A proline at the start of a short stretch of helix marks this site on the target, a putative RNA binding protein from Gammaproteobacteria. It sits in a mostly nonpolar patch, beside a second helix rich in acidic residues. The binder is a 94-residue minibinder that meets both surfaces with its third and fourth helices.

Target sequence: MPTLNNSQKRHLKALAHHRKPVVIIGAGGLTPAVMHEILLALDHHELVKIRINTEEREDREAMIVEICEAAEATLVQRIGHIATLFRRNLDSPRIELP

Starting binder sequence: MSEEEVREILRDGRELIREIRRFLRNPEEFERLFRRLARNRRAFDEYFERVMRVLQRLARGAQRNEELAEFAREVRPDVRAFFRMFMELYVKYQ

Predicted starting complex, target first:
């Protein structure tokens, strides 16, 4: 999985600033259906926000690790319950990176 | 976190990783299991929940314990490959 440099991360953070979460992980947690939703969102948008409605910070951080591993995505930013993820779609790139 | 808790997380993690590596070497064996589980939503959910529980305990423990962090780093490629295989089958058999 290619690593984003600092300039690329700053660019992605700026692009994501006004975006709304497209996937919400609720009480059921990280299920295969939720994972599939995340994979589809990454394929379509490359840069997505997900909302993780778990109470404990450590649980959210652990879940974010698992999501990034399973989706082969890069964590761009984590603010509260919102994680911003990026995965390049090599077949149909949408976002120009500096 | 106690030494006993660390040992339990490692034991369960190693057991799961051994299973994962077997399936990565024998993907047809995993597909047969997957198809059996897919016919029974309760069994499917229980399998996935078990896998996730082990991995999330490891990920949570890795935030507080270096031995667990080292193990998590070691097995990351296996976990990634397994989820790729799992999700491909999930999509195939929806």
């Amino acid at each position: 999985m290619p690593t984003l440099n600092n300039s690329q991360k700053r660019h992605l953070k700026a692009l994501a600033h006004h975006r709304k979460p497209v996937v919400i992980i609720g009480a059921g947690g990280l299920t295969p259906a939720v994972m599939h939703e995340i994979l589809l969102a990454l394929d379509h948008h490359e840069l997505v926000k997900i909302r993780i409605n778990t109470e404990e910070r450590e649980d959210r951080e652990a879940m974010i690790v698992e999501i990034c591993e399973a989706a082969e995505a890069t964590l761009v930013q984590r603010i509260g319950h919102i994680a911003t993820l990026f995965r390049r779609n090599l077949d149909s790139p949408r976002i120009e990176l500096p | 976190m106690s030494e006993e808790e660390v040992r339990e997380i490692l034991r369960d993690g190693r057991e799961l990783i051994r299973e994962i590596r077997r399936f990565l070497r024998n993907p047809e064996e995993f597909e047969r299991l997957f198809r059996r589980l897919a016919r029974n939503r309760r069994a499917f959910d229980e399998y996935f929940e078990r896998v996730m529980r082990v991995l999330q305990r490891l990920a949570r423990g890795a935030q507080r314990n270096e031995e667990l962090a080292e193990f998590a780093r070691e097995v990351r490629p296996d976990v990634r490959a397994f989820f790729r295989m799992f999700m491909e089958l999930y999509v195939k058999y929806q």

Every structure and change in binding described here is computed, and none has been observed in an experiment. Each variant is made from the running best, initially the starting design, and all mutations are in the binder.

## Variant 1: Y90N

The predicted interaction made by the Y90N variant loses a great deal of strength against the running best. On binder helix 4, Y90 lies against target P32, A33 and H36. With asparagine there, the binder cannot be placed reliably, probably because a short polar side chain cannot cover the surface that the ring does.

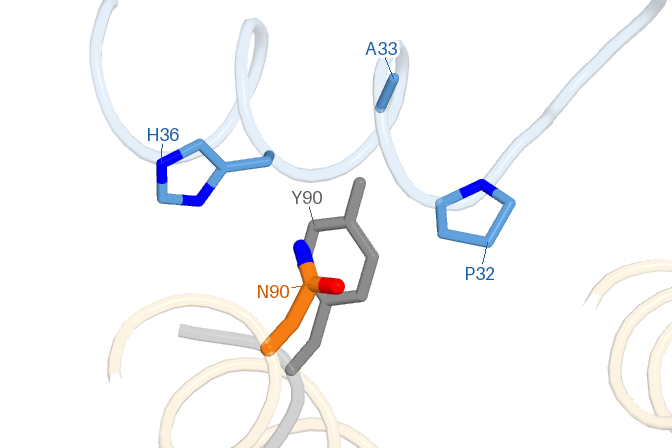
Y90N beside target P32, A33 and H36, with the old side chain in gray, the new one in orange and target residues in blue. In every panel, a dashed line is a polar contact in that particular model; only those that persist from model to model count as bonds in the text.

## Variant 2: F48V/R60H

The computed binding outcome for F48V/R60H, compared with the running best, is a large loss. On binder helix 3, F48 rests on target T31 and P32, while R60 forms salt bridges with target E58 and D59. The variant has no dependable bound structure. Lost ring surface, lost positive charge or both could be responsible.

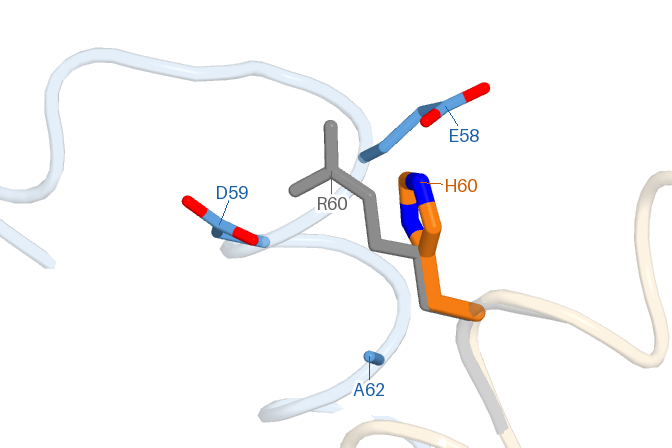
R60H near target E58, D59 and A62, with the variant laid onto the earlier design's pose.

## Variant 3: F44L

With F44L, the predicted affinity of the binder for the target rises sharply. On helix 3, F44 presses against target P32, whereas leucine only grazes it. Contacts appear further along the helix: binder F48 reaches target L30, L55 meets target E66, and Q56 meets target A62. The smaller side chain may let the whole helix settle more closely. F44L becomes the running best.

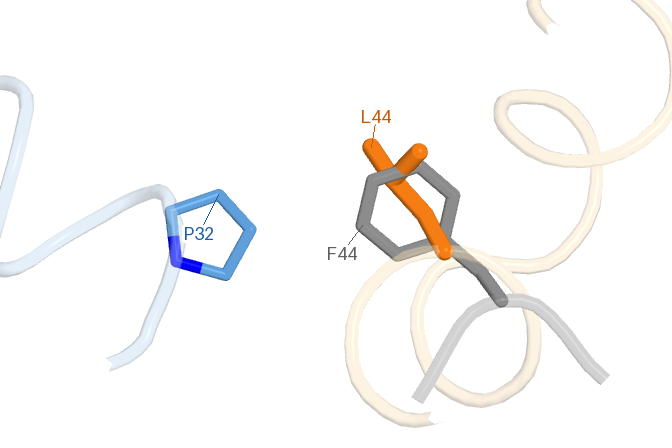
F44L next to target P32.

## Variant 4: L55D/R60K

Benchmarked against the running best, L55D/R60K ranks far lower for predicted binding. Binder L55 leans on target E66, and R60 touches target E58 while pairing with D59. The variant's placement is too uncertain to read contacts from. Aspartate may be repelled by E66, and lysine keeps arginine's charge with less reach, but the two effects are not separated.

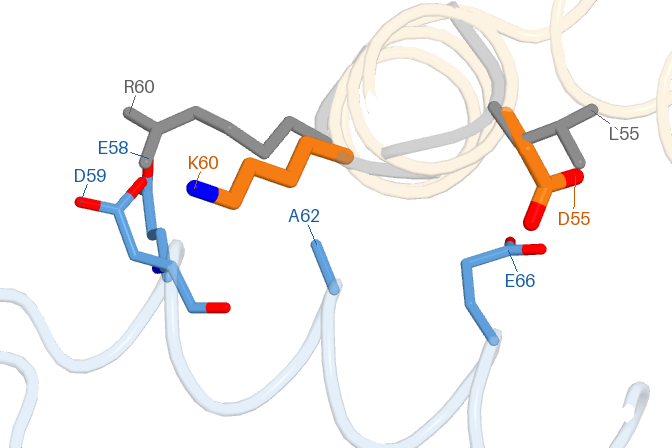
L55D and R60K near target E58, D59, A62 and E66, superimposed on the earlier design's pose.

## Variant 5: D45I

The modelled interaction of the D45I variant loses strength against the running best. At this helix 3 position, aspartate and isoleucine both just brush target P32. The added nonpolar surface finds no new partner, and the contacts do not explain the loss.

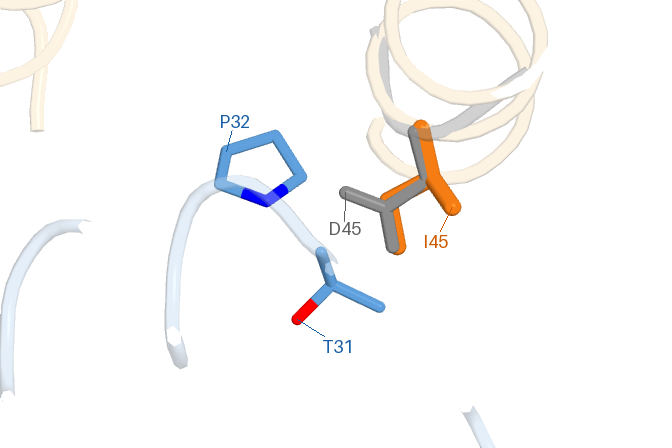
D45I beside target T31 and P32.

## Variant 6: L44F/M52Q

For L44F/M52Q, the predicted binding outcome relative to the running best is a large loss. Binder F44 returns to target P32. On helix 3, Q52 replaces methionine's packing with hydrogen bonds to the target's L30 backbone and E66, and binder Q56 and F83 also gain contacts with E66. However, the packing that arrived with F44L disappears, which suggests that the reversion contributes. The effect of glutamine alone is unknown.

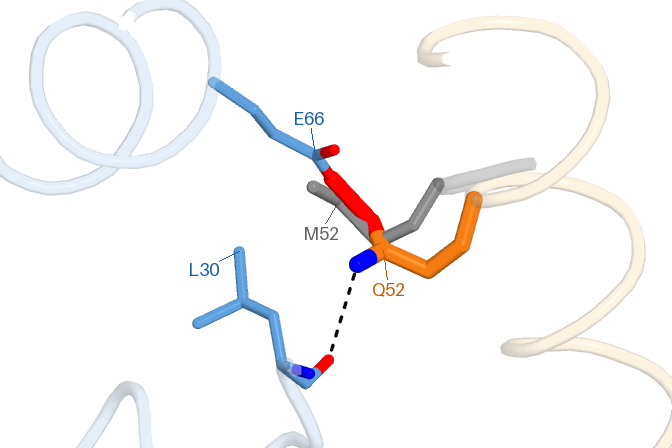
M52Q with target L30 and E66.

## Variant 7: D45E/R76S

With D45E/R76S, the computed affinity stays about where it was. Binder E45 skims target P32 as aspartate does. On helix 4, S76 makes a hydrogen bond to target E69 in place of arginine's packing and salt bridge, while binder Q56 leaves target A62. That salt bridge appears dispensable, unless the mutations offset each other. The running best is unchanged.

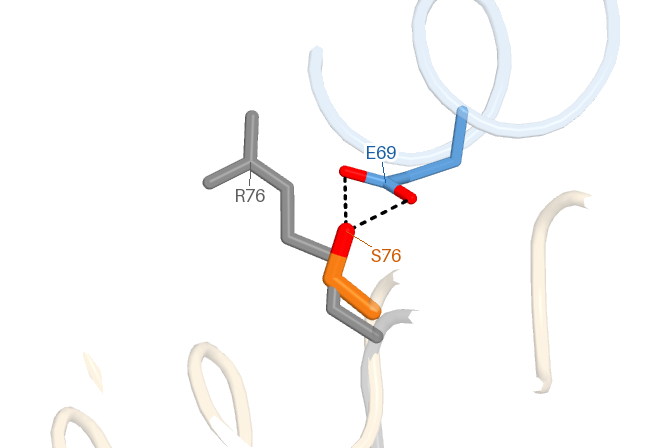
R76S facing target E69.

## Variant 8: E49A/M87F

Set against the running best, E49A/M87F ranks higher for predicted binding. Position 49, on helix 3, has no lasting target contact in either form. On helix 4, F87 keeps methionine's contacts with target M35, H36 and L39 and adds P32. Meanwhile binder M52 loses target L30, and Y90 loses target A33. A ring filling the nonpolar patch more fully is a plausible explanation, although E49A may contribute indirectly. Both mutations are carried forward.

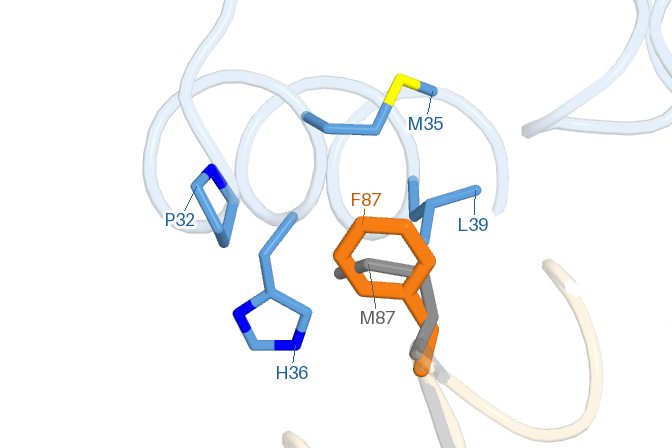
M87F among target P32, M35, H36 and L39.

## Variant 9: F71Y

The predicted interaction made by F71Y keeps roughly the strength of the running best. Neither ring at this helix 4 position touches the target consistently, so the added hydroxyl presumably has little to act on. The mutation is not kept.

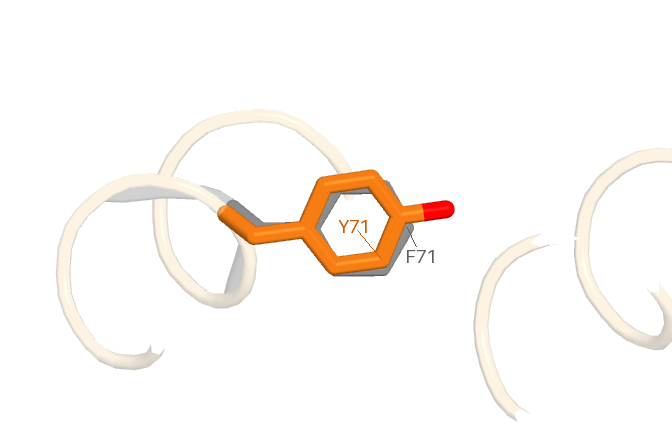
F71Y, with no target residue close enough to be drawn.

## Variant 10: L55K/F87M

The modelled binding outcome for L55K/F87M, with the running best as reference, is a large loss. Binder K55 forms salt bridges with target E66 and E69, while M87 gives up the ring's contact with target P32. Binder M52 and Y90 recover their earlier contacts, but Q56 leaves target A62 and M63, and R76 no longer lies along E69. The new charge pairs apparently fail to make up for the altered packing, though neither mutation can be blamed alone.

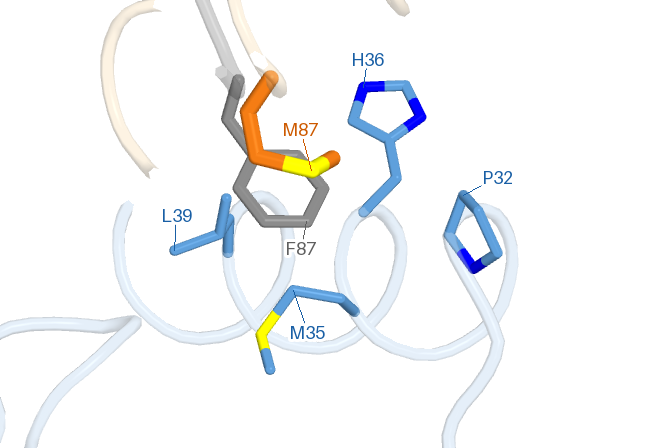
F87M against target P32, M35, H36 and L39.

## Variant 11: Q63H/F87Y

With Q63H/F87Y, the expected affinity falls. On helix 3, Q63 lightly touches target E58, E61 and A62, and histidine holds no steady contact. Binder Y87 retains the phenylalanine's partners and adds a hydrogen bond to the backbone of target P32, while binder F48 gains target M35. Burying a hydroxyl may cost more than that bond returns, or the change at position 63 may matter.

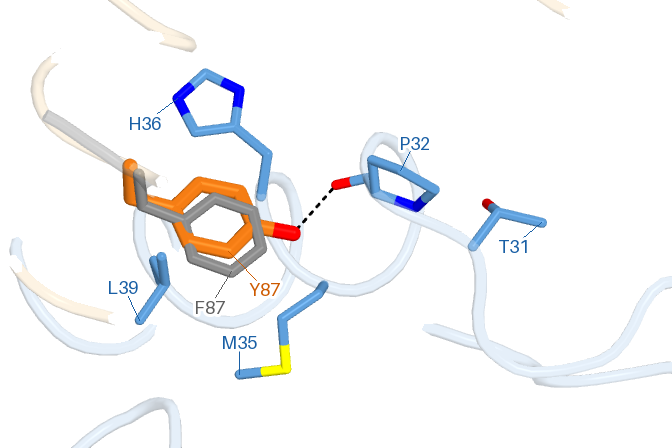
F87Y with target T31, P32, M35, H36 and L39.

## Variant 12: F48H/Y90W

Compared with the running best, F48H/Y90W ranks far lower for computed binding. Binder H48 still meets target T31 and P32 but misses L30. W90 adds target A33 to the tyrosine's contacts, and binder Q56 loses target M63. Histidine may be too polar for its place, or tryptophan too bulky; simply having rings at both positions seems insufficient.

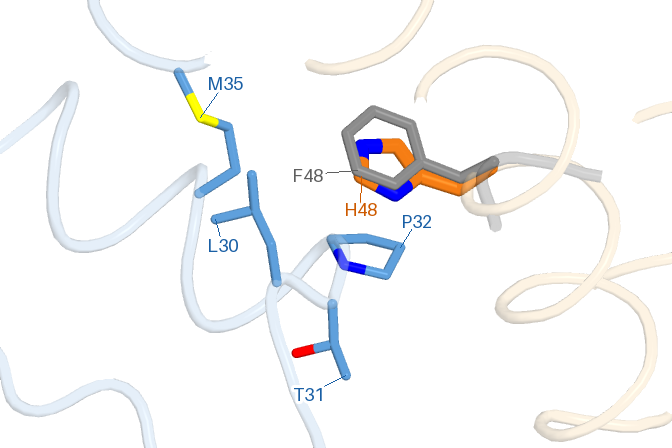
F48H near target L30, T31, P32 and M35.

## Variant 13: M52S/R76S

The predicted interaction made by M52S/R76S gains strength over the running best. Binder S52 hydrogen-bonds to target E66, which methionine only lies against, and S76 trades arginine's salt bridge for a hydrogen bond to target E69. Binder Q56 also bonds to E66 as L55 loses contact with it, while F48 reaches target M35 and R80 reaches target E72.

Small hydrogen-bond donors seem to suit these carboxylates. The even result of D45E/R76S hints that M52S matters more, but no variant isolates it. Both serines join the running best.

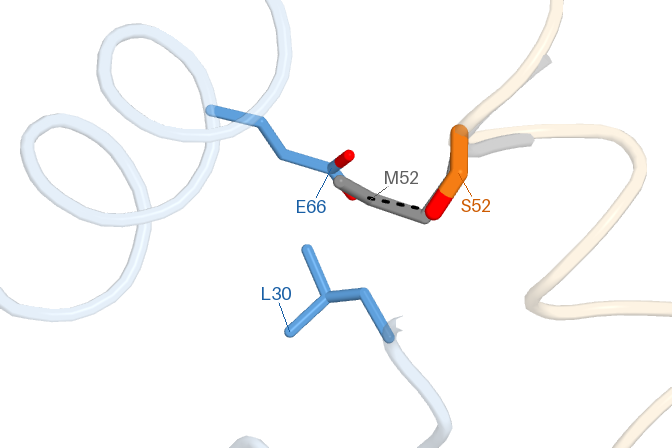
M52S beside target L30 and E66.

## Variant 14: F48T/Y90E

Against the running best, the predicted binding outcome for F48T/Y90E is a large loss. Binder F48 spans target L30, T31, P32 and M35, and Y90 covers target P32 and H36. With both replaced, no trustworthy arrangement of the complex emerges. Polar side chains are probably poor substitutes for two rings on this largely nonpolar surface.

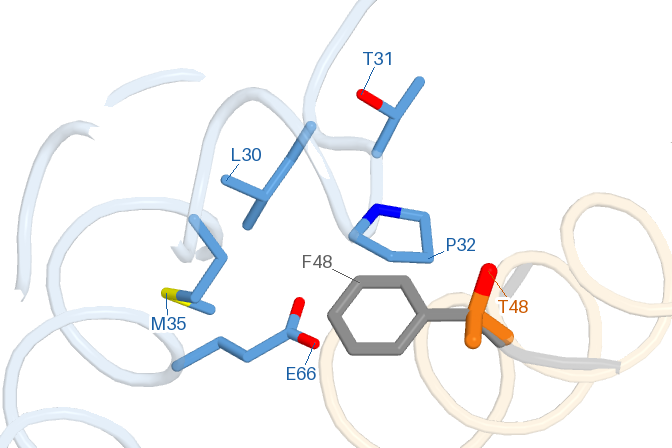
F48T near target L30, T31, P32, M35 and E66, overlaid on the earlier design's pose.

## Variant 15: A59F

With A59F, the modelled affinity holds about level. On helix 3, alanine touches target A62 and V65, and phenylalanine extends to E66. Binder R60 gains a salt bridge with target E58, and Q63 bonds to that residue's backbone. There appears to be room for the ring, but the contacts do not explain why it brings no benefit. Alanine stays.

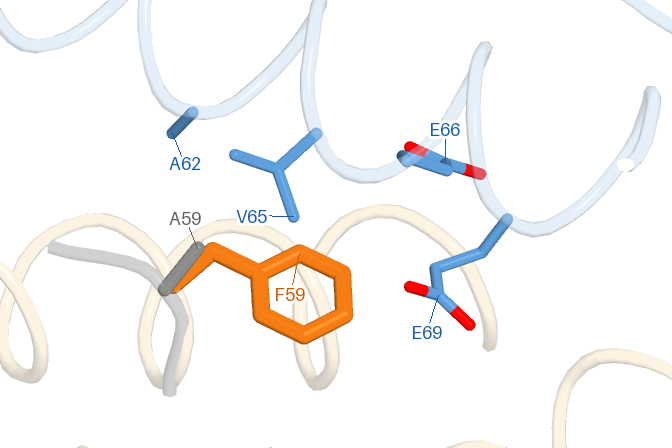
A59F alongside target A62, V65, E66 and E69.

## Variant 16: F86V

Benchmarked against the running best, F86V ranks far lower for predicted binding. On helix 4, F86 sits against target P32, and the valine variant cannot be positioned with confidence. Aromatic faces pack well against proline rings, and valine is probably too short to do the same. The phenylalanine may also support the binder's own fold.

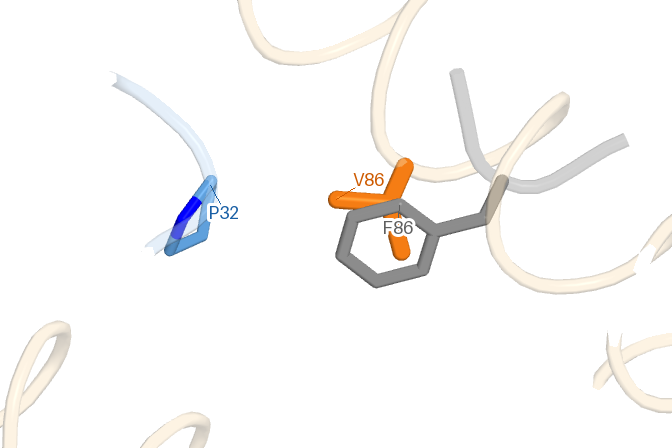
F86V next to target P32.

## Variant 17: R41D/F86H

The computed interaction of R41D/F86H is much weaker than that of the running best. R41, on helix 3, makes no persistent target contact, whereas F86 meets target P32. The variant's bound position is again uncertain. Given the F86V result, losing phenylalanine is a likely cause, although the charge reversal at position 41 could add to it.

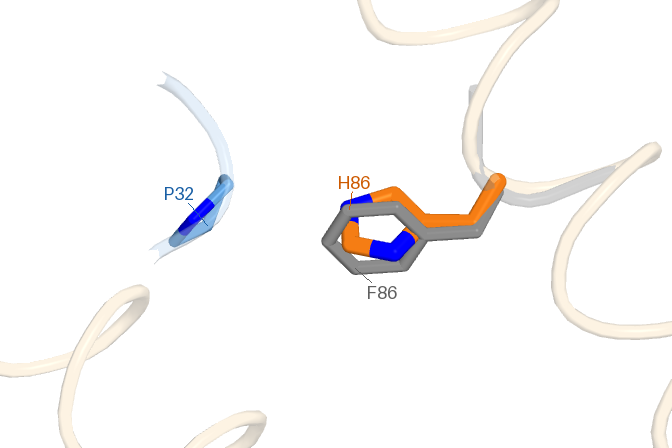
F86H by target P32, with the variant placed on the earlier design's pose.

## Variant 18: Q63R/S76R

The predicted binding outcome for Q63R/S76R, relative to the running best, is a wash. Binder R63 turns a glancing contact with target E61 into a salt bridge, and R76 restores packing and a salt bridge with target E69. Such pairs may gain little once the cost of shedding water and fixing long side chains is paid. Neither mutation is kept.

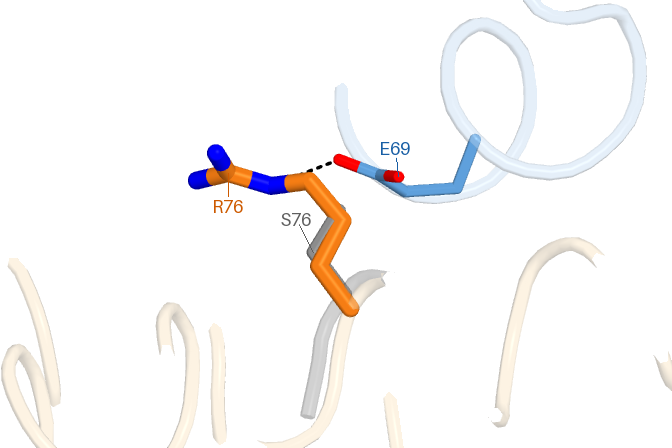
S76R opposite target E69.

## The best design and what the target favors

The best design is variant 13, which carries F44L/E49A/M52S/R76S/M87F relative to the start. It ranks far above the starting design for predicted binding, and its interface is modelled with confidence.

Final binder sequence: MSEEEVREILRDGRELIREIRRFLRNPEEFERLFRRLARNRRALDEYFARVSRVLQRLARGAQRNEELAEFAREVSPDVRAFFRMFFELYVKYQ

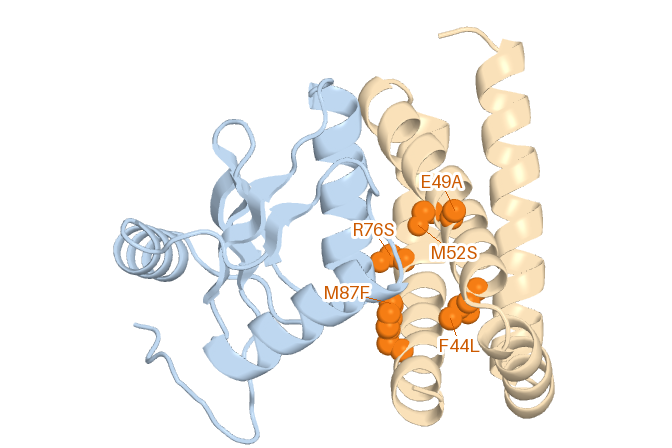
The whole final complex, with the target in pale blue, the binder in pale orange and side chains that differ from the start as orange spheres.

The predictions favor an aromatic cluster around target P32, built from binder F48, F86, F87 and Y90 and extending over target L30, M35, H36 and L39. Single mutations support F86 and Y90 directly, while the case for phenylalanine at 48 and 87 rests on paired changes. At neighboring binder position 44, leucine is strongly preferred to a further phenylalanine.

Along the acidic helix, the favored design has serines at binder 52 and 76, hydrogen-bonded to target E66 and E69, with binder Q56 also bonding to E66. Binder R60, R64, R80 and R84 pair with target D59, E58, E69 and E72 respectively, though none is tested alone. Extra arginines at 63 and 76, or a ring at 59, add contacts without improving predicted binding.

The predictions argue against shrinking the rings of the cluster or making them more polar, and against isoleucine at binder 45. Charged residues at 55 and replacements for R60 also warrant caution, since they appear only in double mutants that fare far worse. Overall, the modelled target favors closely fitted nonpolar side chains around its proline and polar partners along its acidic helix.